# Reading the interface between a minibinder and a Nocardia oxidoreductase

The starting design is a 65-residue, three-helix minibinder modelled against a Nocardia deazaflavin-dependent oxidoreductase of the nitroreductase family.

Target: MPSTRRFRAATDLFLKTTTSAHRAVLDLSGGRLGTRFKRMPTLALTTTGRRTGLPRTVILTVPVVTDSTYLIVASRAGDHVSPDWFHNLCADPSVRVSFQHGATRAMTARVLDPAERDRRWPEVVAAYPGYETYQKRTTRRIPLILLAPVAGDMP

Starting binder: QSALEAAEDAEDAEYFRAKAQDMLKEMAEFKDEDDRANFREVRKMSKDEFVRTVRELFYRQNGLV

Structure prediction before any mutation:
């Protein structure tokens, strides 16, 4: 594992390269990125930009998968503000999802209320203990979002 | 490193080896003294360590965790 100094040096240079300028979404169309990260599966989430109305796609880890539902985490590594995709799905919960490079499907996003979020939080931490570290970095309760198939769209 | 983690690392290894090679070539051409100092630190990593670092940074750029 690189030292903190070396990792920061790599990060600073990485951000200056033109090679880093391409978004991972373009690379996903070529099948180049992995289906797992930190032992969790990944998915591509497309939300509708709340200000622009345009589609916005990010790649996320999925700590809990149950019968074609996905529980995702708006952690932003413990930052004080939630990520843009979280705000987008709050404004329009109709999203599109590709799980591990699979077929893109329409899904509905539901932000868990605090009681349900707290009940599910141990599962999230069991999948990746780093989420507990993120929670300690912020006073906001990191939201959990359940992605579920739209009614009548899947068997 | 577990077998599952090794399989994760190998899944896109060829892609990130190529990305890392291109980045090293680009980084070597930076002229600013702060960049040169950072590059000296980066050059202390093994090739495998640097490839894994590039993979992590690419995934972080996309908000994976």

All three binder helices touch the target's N-terminal helical stretch, which presents Phe7, Leu13 and Phe14. Helices 1 and 3 also meet the target loop from Arg32 to Arg39, and the binder's tail lies against the target strand around Thr61.

Each trial alters the baseline, meaning the best design so far, and every substitution is in the binder. All structures and changes in binding are computed predictions, unconfirmed by experiment.

## Helix 2 and the tail

Problem 1. Asn38 in helix 2 rests against target Ala9 and Leu13. What does Asn38Lys do?

Solution. It ranks worse. The variant cannot be placed reliably, so contacts offer no explanation.

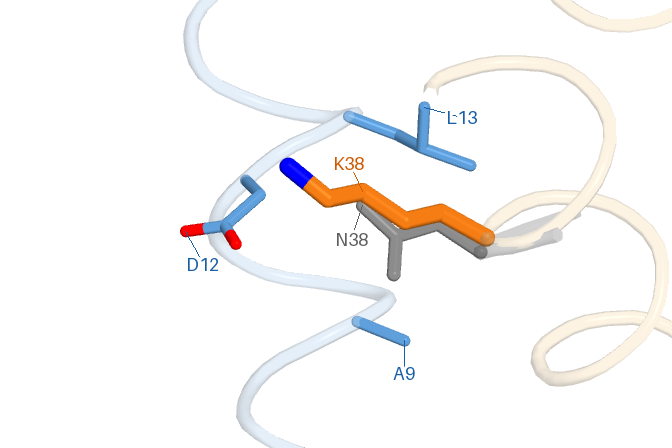
Asn38Lys overlaid on the baseline pose near target Ala9, Asp12 and Leu13, with the old side chain gray, the new one orange and target residues blue. Only one of the repeated predictions is pictured each time, with dashes for its possible hydrogen bonds; the text follows the consensus of the predictions, so the two can differ.

Problem 2. Leu64 in the tail touches target Phe37, Thr42, Ile59 and Leu60 and hydrogen-bonds through its backbone to Thr61. How does Leu64Asp fare?

Solution. The modelled interaction gets weaker. The pose is uncertain, but a charge probably suits this largely nonpolar patch poorly.

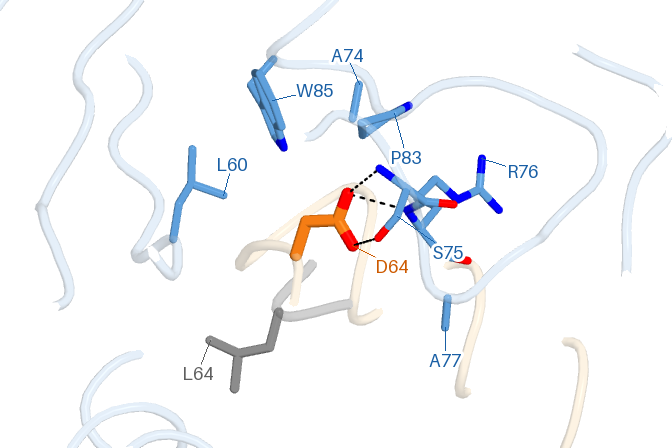
Leu64Asp with target Leu60, Ser75, Arg76 and Trp85.

Problem 3. What if Asn38Trp puts a large ring beside target Ala9 and Leu13?

Solution. The design ranks worse, with no dependable pose. Perhaps this baseline accommodates larger side chains poorly here.

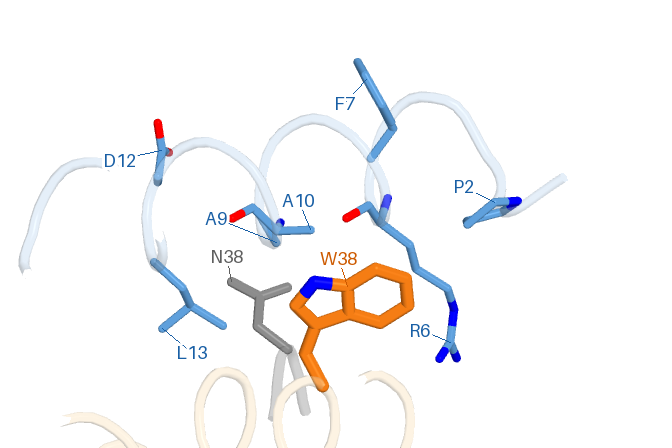
Asn38Trp with target Arg6, Ala9, Asp12 and Leu13.

## Helix 3 and its neighbours

Problem 4. Arg55 in helix 3 hydrogen-bonds to the backbone of target Arg36. What follows from Arg55Tyr?

Solution. The modelled interaction weakens. Tyrosine's placement is unresolved, though it may be unable to reproduce that bond.

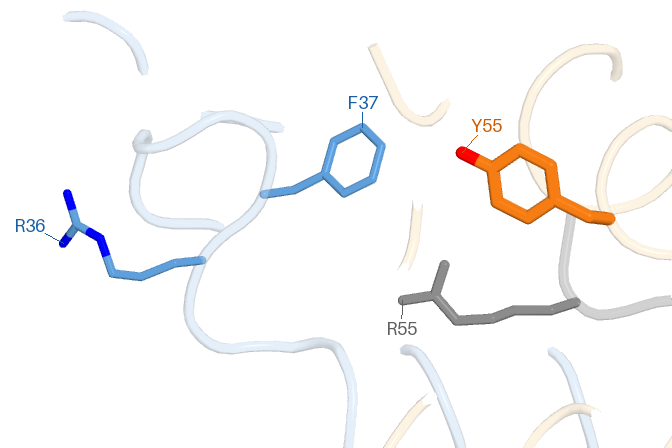
Arg55Tyr with target Arg36 and Phe37.

Problem 5. Leu57 in helix 3 nestles among target Phe7, Ala10, Thr11 and Phe14. How does Leu57Phe compare?

Solution. It ranks about the same, so leucine stays. The ring touches target Phe14 and Leu15, apparently trading one nonpolar fit for another.

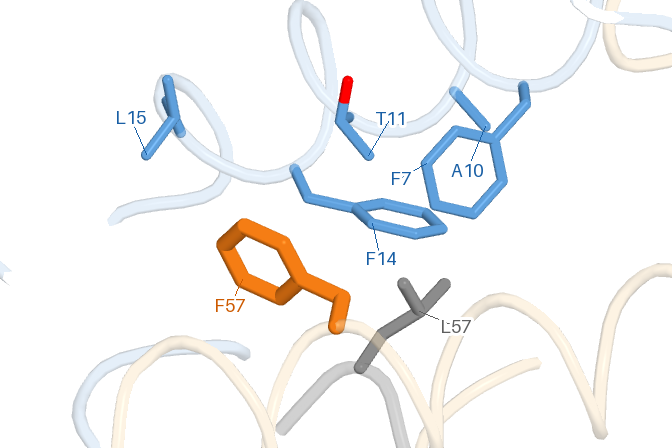
Leu57Phe with target Phe7, Phe14 and Leu15.

Problem 6. Loop residue Phe30 touches target Leu13, Lys16 and Thr17, and binder Asn38 meets target Ala9 and Leu13. In helix 3, Glu49 touches target Pro2, while Glu56 contacts target Phe7 and pairs with target Lys38. What do Phe30Ile, Asn38Gly, Glu49Asp and Glu56Ile do together?

Solution. They rank worse and leave the pose uncertain. Removing a salt bridge or putting flexible glycine in a helix could contribute, but neither is tested alone.

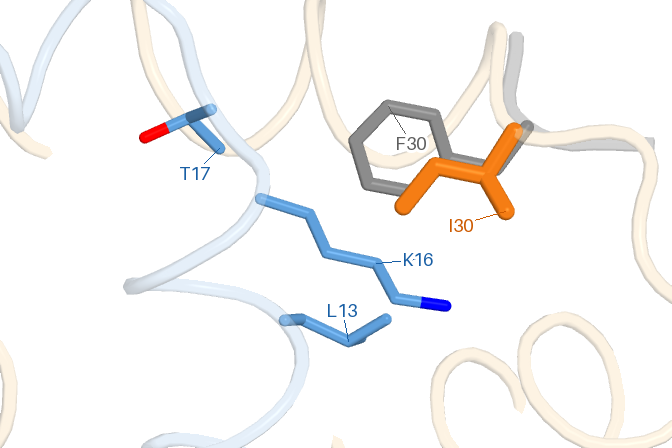
Phe30Ile overlaid on the baseline pose with target Leu13, Lys16 and Thr17.

## The face of helix 1

Problem 7. Met27 in helix 1 lies against target Leu13 and Thr17. Where does Met27Tyr rank?

Solution. It ranks better and becomes the baseline. Tyrosine touches target Leu13, while binder Met23 and Glu26 lose some contacts. The ring may cover that leucine well, but the contacts do not clearly explain the gain.

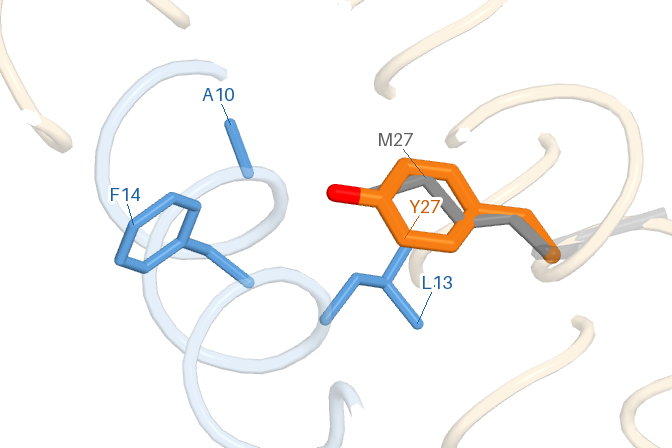
Met27Tyr with target Ala10, Leu13 and Phe14, the old binder overlaid on the new pose.

Problem 8. Binder Glu26 now touches target Thr17. What happens when Glu26Lys reverses its charge?

Solution. The modelled interaction gets far weaker. Without a trustworthy pose, the cause remains open.

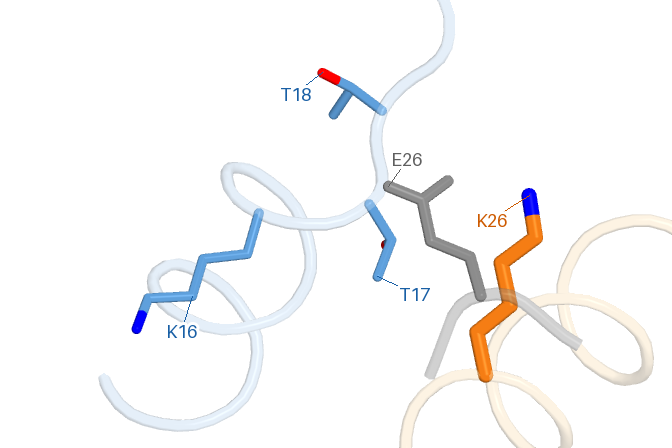
Glu26Lys with target Lys16, Thr17 and Thr18.

Problem 9. Lys19 in helix 1 grazes target Val25. What does Lys19Leu do?

Solution. It ranks far better and is carried forward. Leucine settles against target Ala21 and His22, and the pose shifts: binder Glu8 gains a salt bridge to target Arg39, and binder Asp12 reaches target Phe37. A nonpolar side chain probably fits this helix surface better than a charged one.

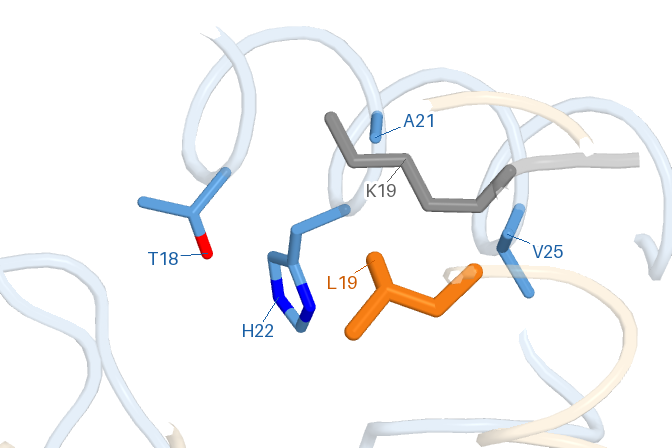
Lys19Leu with target Ala21, His22 and Val25.

Problem 10. One turn along, binder Asp22 touches target Ala21. How does Asp22Leu fare?

Solution. The ranking is essentially unchanged, and aspartate stays. Leucine additionally reaches target Ala24, Val25 and Leu28, so broader contact need not strengthen predicted binding.

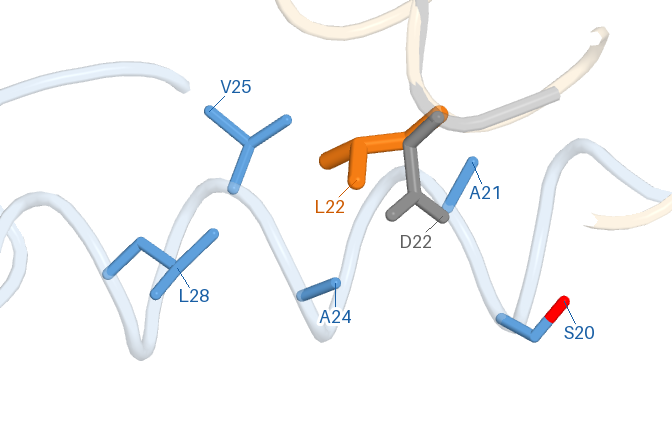
Asp22Leu with target Ala21, Ala24, Val25 and Leu28.

## Polar edges and the nonpolar centre

Problem 11. Binder Asn38 now touches target Ala9 and hydrogen-bonds to target Asp12. What does Asn38Lys do in this setting?

Solution. It ranks level with the baseline and is not kept. Lysine forms a salt bridge with target Asp12, while binder Tyr27 loses its hydrogen bond to that residue, possibly an even trade. The shifted pose may explain the difference from trial 1.

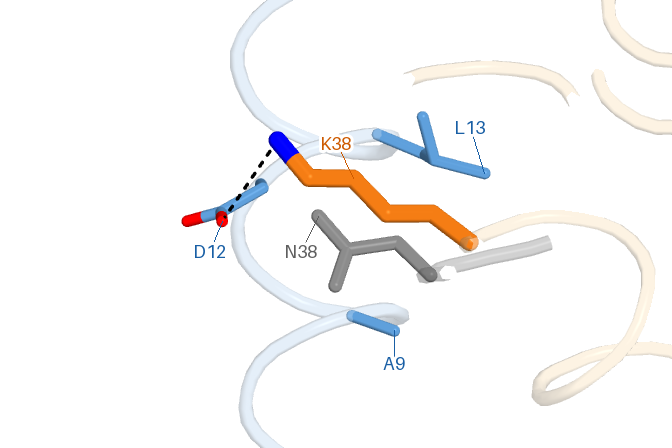
Asn38Lys with target Ala9, Asp12 and Leu13.

Problem 12. The binder's own Asp12, in helix 1, leans on target Phe37. What comes of Asp12Glu?

Solution. The modelled interaction holds steady, and the baseline stands. Glutamate keeps the same charge and contact, so its extra length seems unimportant.

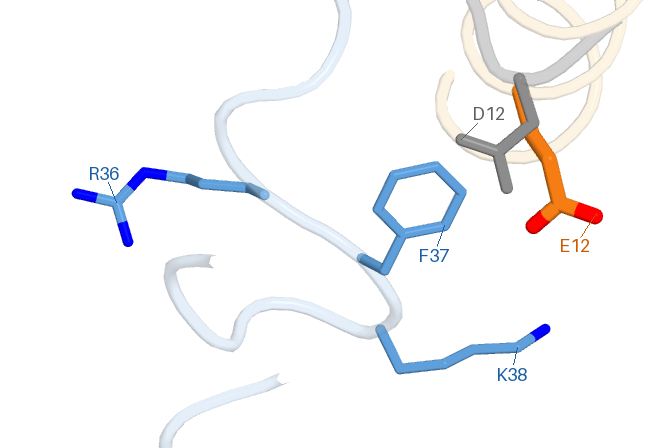
Asp12Glu with target Arg36, Phe37 and Lys38.

Problem 13. Binder Leu57 now contacts target Phe7, Thr11 and Phe14. How does Leu57Met compare?

Solution. It ranks about the same and is set aside. Methionine keeps those partners and adds target Ala10, suggesting that several sizeable nonpolar residues can serve here.

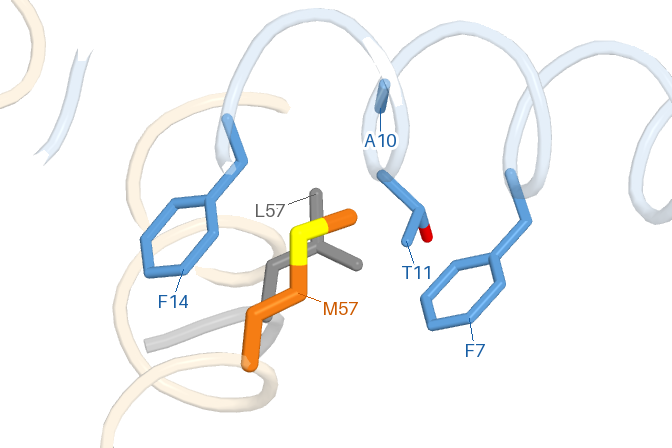
Leu57Met with target Phe7, Ala10, Thr11 and Phe14.

Problem 14. Binder Val54, Leu57 and Phe58 surround target Phe14, with Phe58 also reaching target Phe37 and Ile59. Binder Phe30 touches target Lys16. What do Phe30Asn, Val54Phe, Leu57Asp and Phe58Val do together?

Solution. The design ranks far worse. Phe54 still meets target Phe14, but the other new residues make no lasting contact. Lost nonpolar packing is the likely cause, though no single substitution can be blamed.

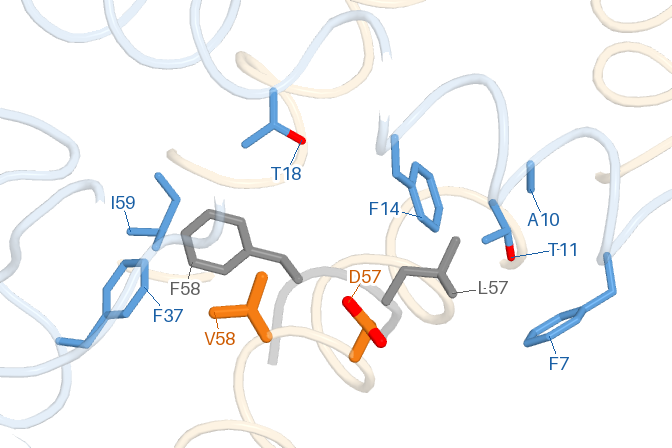
Leu57Asp and Phe58Val with target Phe7, Phe14, Phe37 and Ile59.

Problem 15. Binder Glu8 pairs with target Arg39, and binder Met23 spans target Leu13, Phe14, Thr17 and Thr18. Binder Asn38 bonds to target Asp12, while binder Gln61 touches target Phe14 and Val58. How do Glu8Asp, Met23Ile, Asn38Glu and Gln61Val fare?

Solution. Together they make the modelled interaction far weaker. Asp8 keeps the salt bridge, but Ile23 loses target Phe14 and Thr18, and Val61 loses target Val58. Glu38 pairs with target Lys16 yet sits near the target's negative Asp12. Thinner packing and repulsion may both contribute.

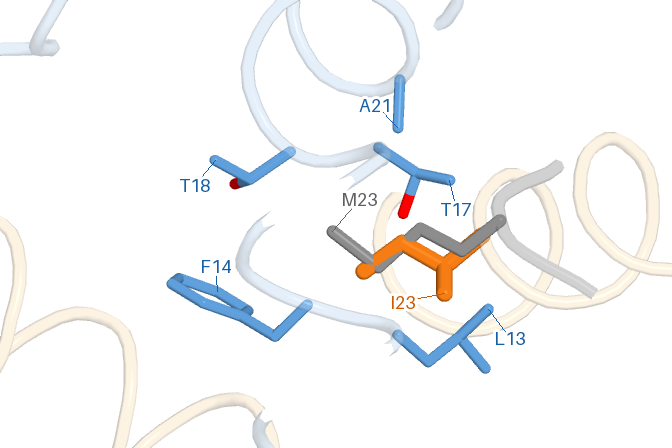
Met23Ile with target Leu13, Phe14, Thr17 and Thr18.

## Helix 1 and the tail

Problem 16. Binder Glu14 pairs with target Arg32, binder Phe16 touches target Phe37, and binder Leu19 meets target Ala21 and His22. In the tail, Val65's backbone bonds to target Tyr134. What follows from Glu14Asp, Phe16Glu, Leu19Arg and Val65Glu?

Solution. The combination ranks far worse and cannot be positioned reliably. Replacing three nonpolar side chains with charges is a plausible cause, but their effects cannot be separated.

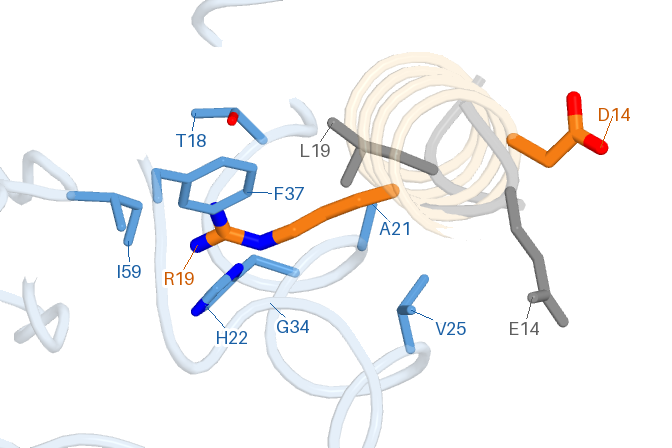
Leu19Arg and Glu14Asp overlaid on the baseline pose with target Ala21, His22, Val25 and Phe37.

Problem 17. Binder Leu4 touches target Arg39, and binder Glu26 hydrogen-bonds to target Ser20 and Ala21. Asp35 in helix 2 pairs with target Lys16, while the tail's Leu64 meets target Thr61 and Tyr134. What do Leu4Glu, Glu26Lys, Asp35Glu and Leu64Pro do?

Solution. The modelled interaction gets stronger, and all four are kept. Glu4 adds a salt bridge to target Arg39, Lys26 lies along target Thr17, Ser20 and Ala21, and Glu35 preserves its pairing. Pro64 hydrogen-bonds through its backbone to target Thr61. No substitution earns sole credit: Glu26Lys, harmful in trial 8, may suit the shifted pose or be outweighed by its companions.

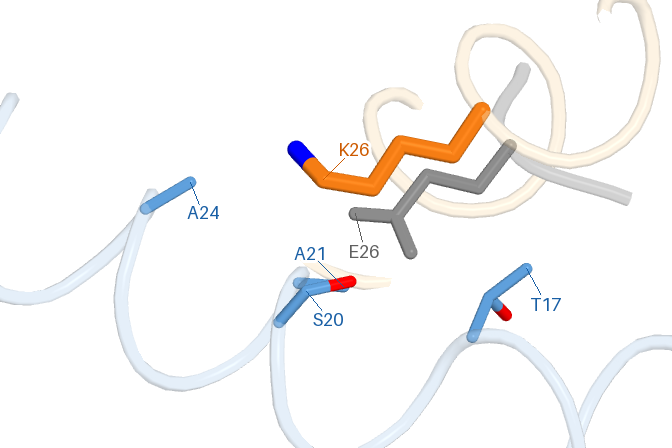
Glu26Lys with target Thr17, Ser20, Ala21 and Ala24.

## The whole interface

The best design comes from trial 17 and ranks far better than the start. It carries Leu4Glu, Lys19Leu, Glu26Lys, Met27Tyr, Asp35Glu and Leu64Pro.

Final binder: QSAEEAAEDAEDAEYFRALAQDMLKKYAEFKDEDERANFREVRKMSKDEFVRTVRELFYRQNGPV

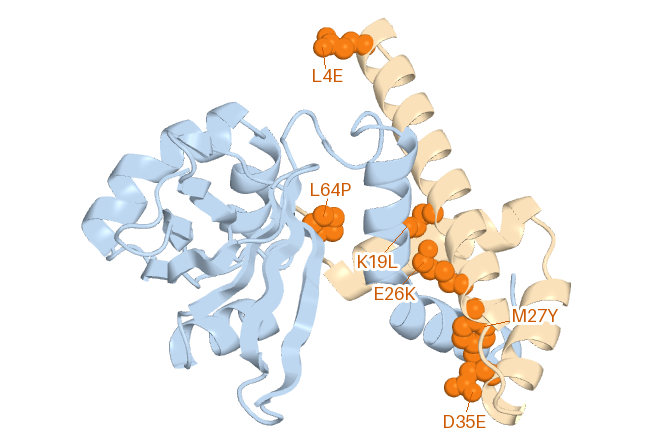
The final complex, with the target pale blue, the binder pale orange and side chains that differ from the start as orange spheres.

The predictions favor nonpolar coverage of the target's N-terminal helical stretch. The clearest evidence supports leucine at binder position 19, against target Ala21, His22 and Val25, and tyrosine at 27, over target Leu13. Binder Met23, Leu57 and Phe58 enclose target Phe14, with methionine or phenylalanine also tolerated at 57.

Around this centre, the favored design places acidic side chains at 4 and 8 for target Arg39, at 14 for target Arg32 and at 35 for target Lys16, while its tail backbone pairs with target Thr61. The predictions discourage aspartate at 64 and tyrosine at 55. From combined substitutions only, they also argue against charges at 16, 19 and 57 and shorter, branched side chains at 23 and 58.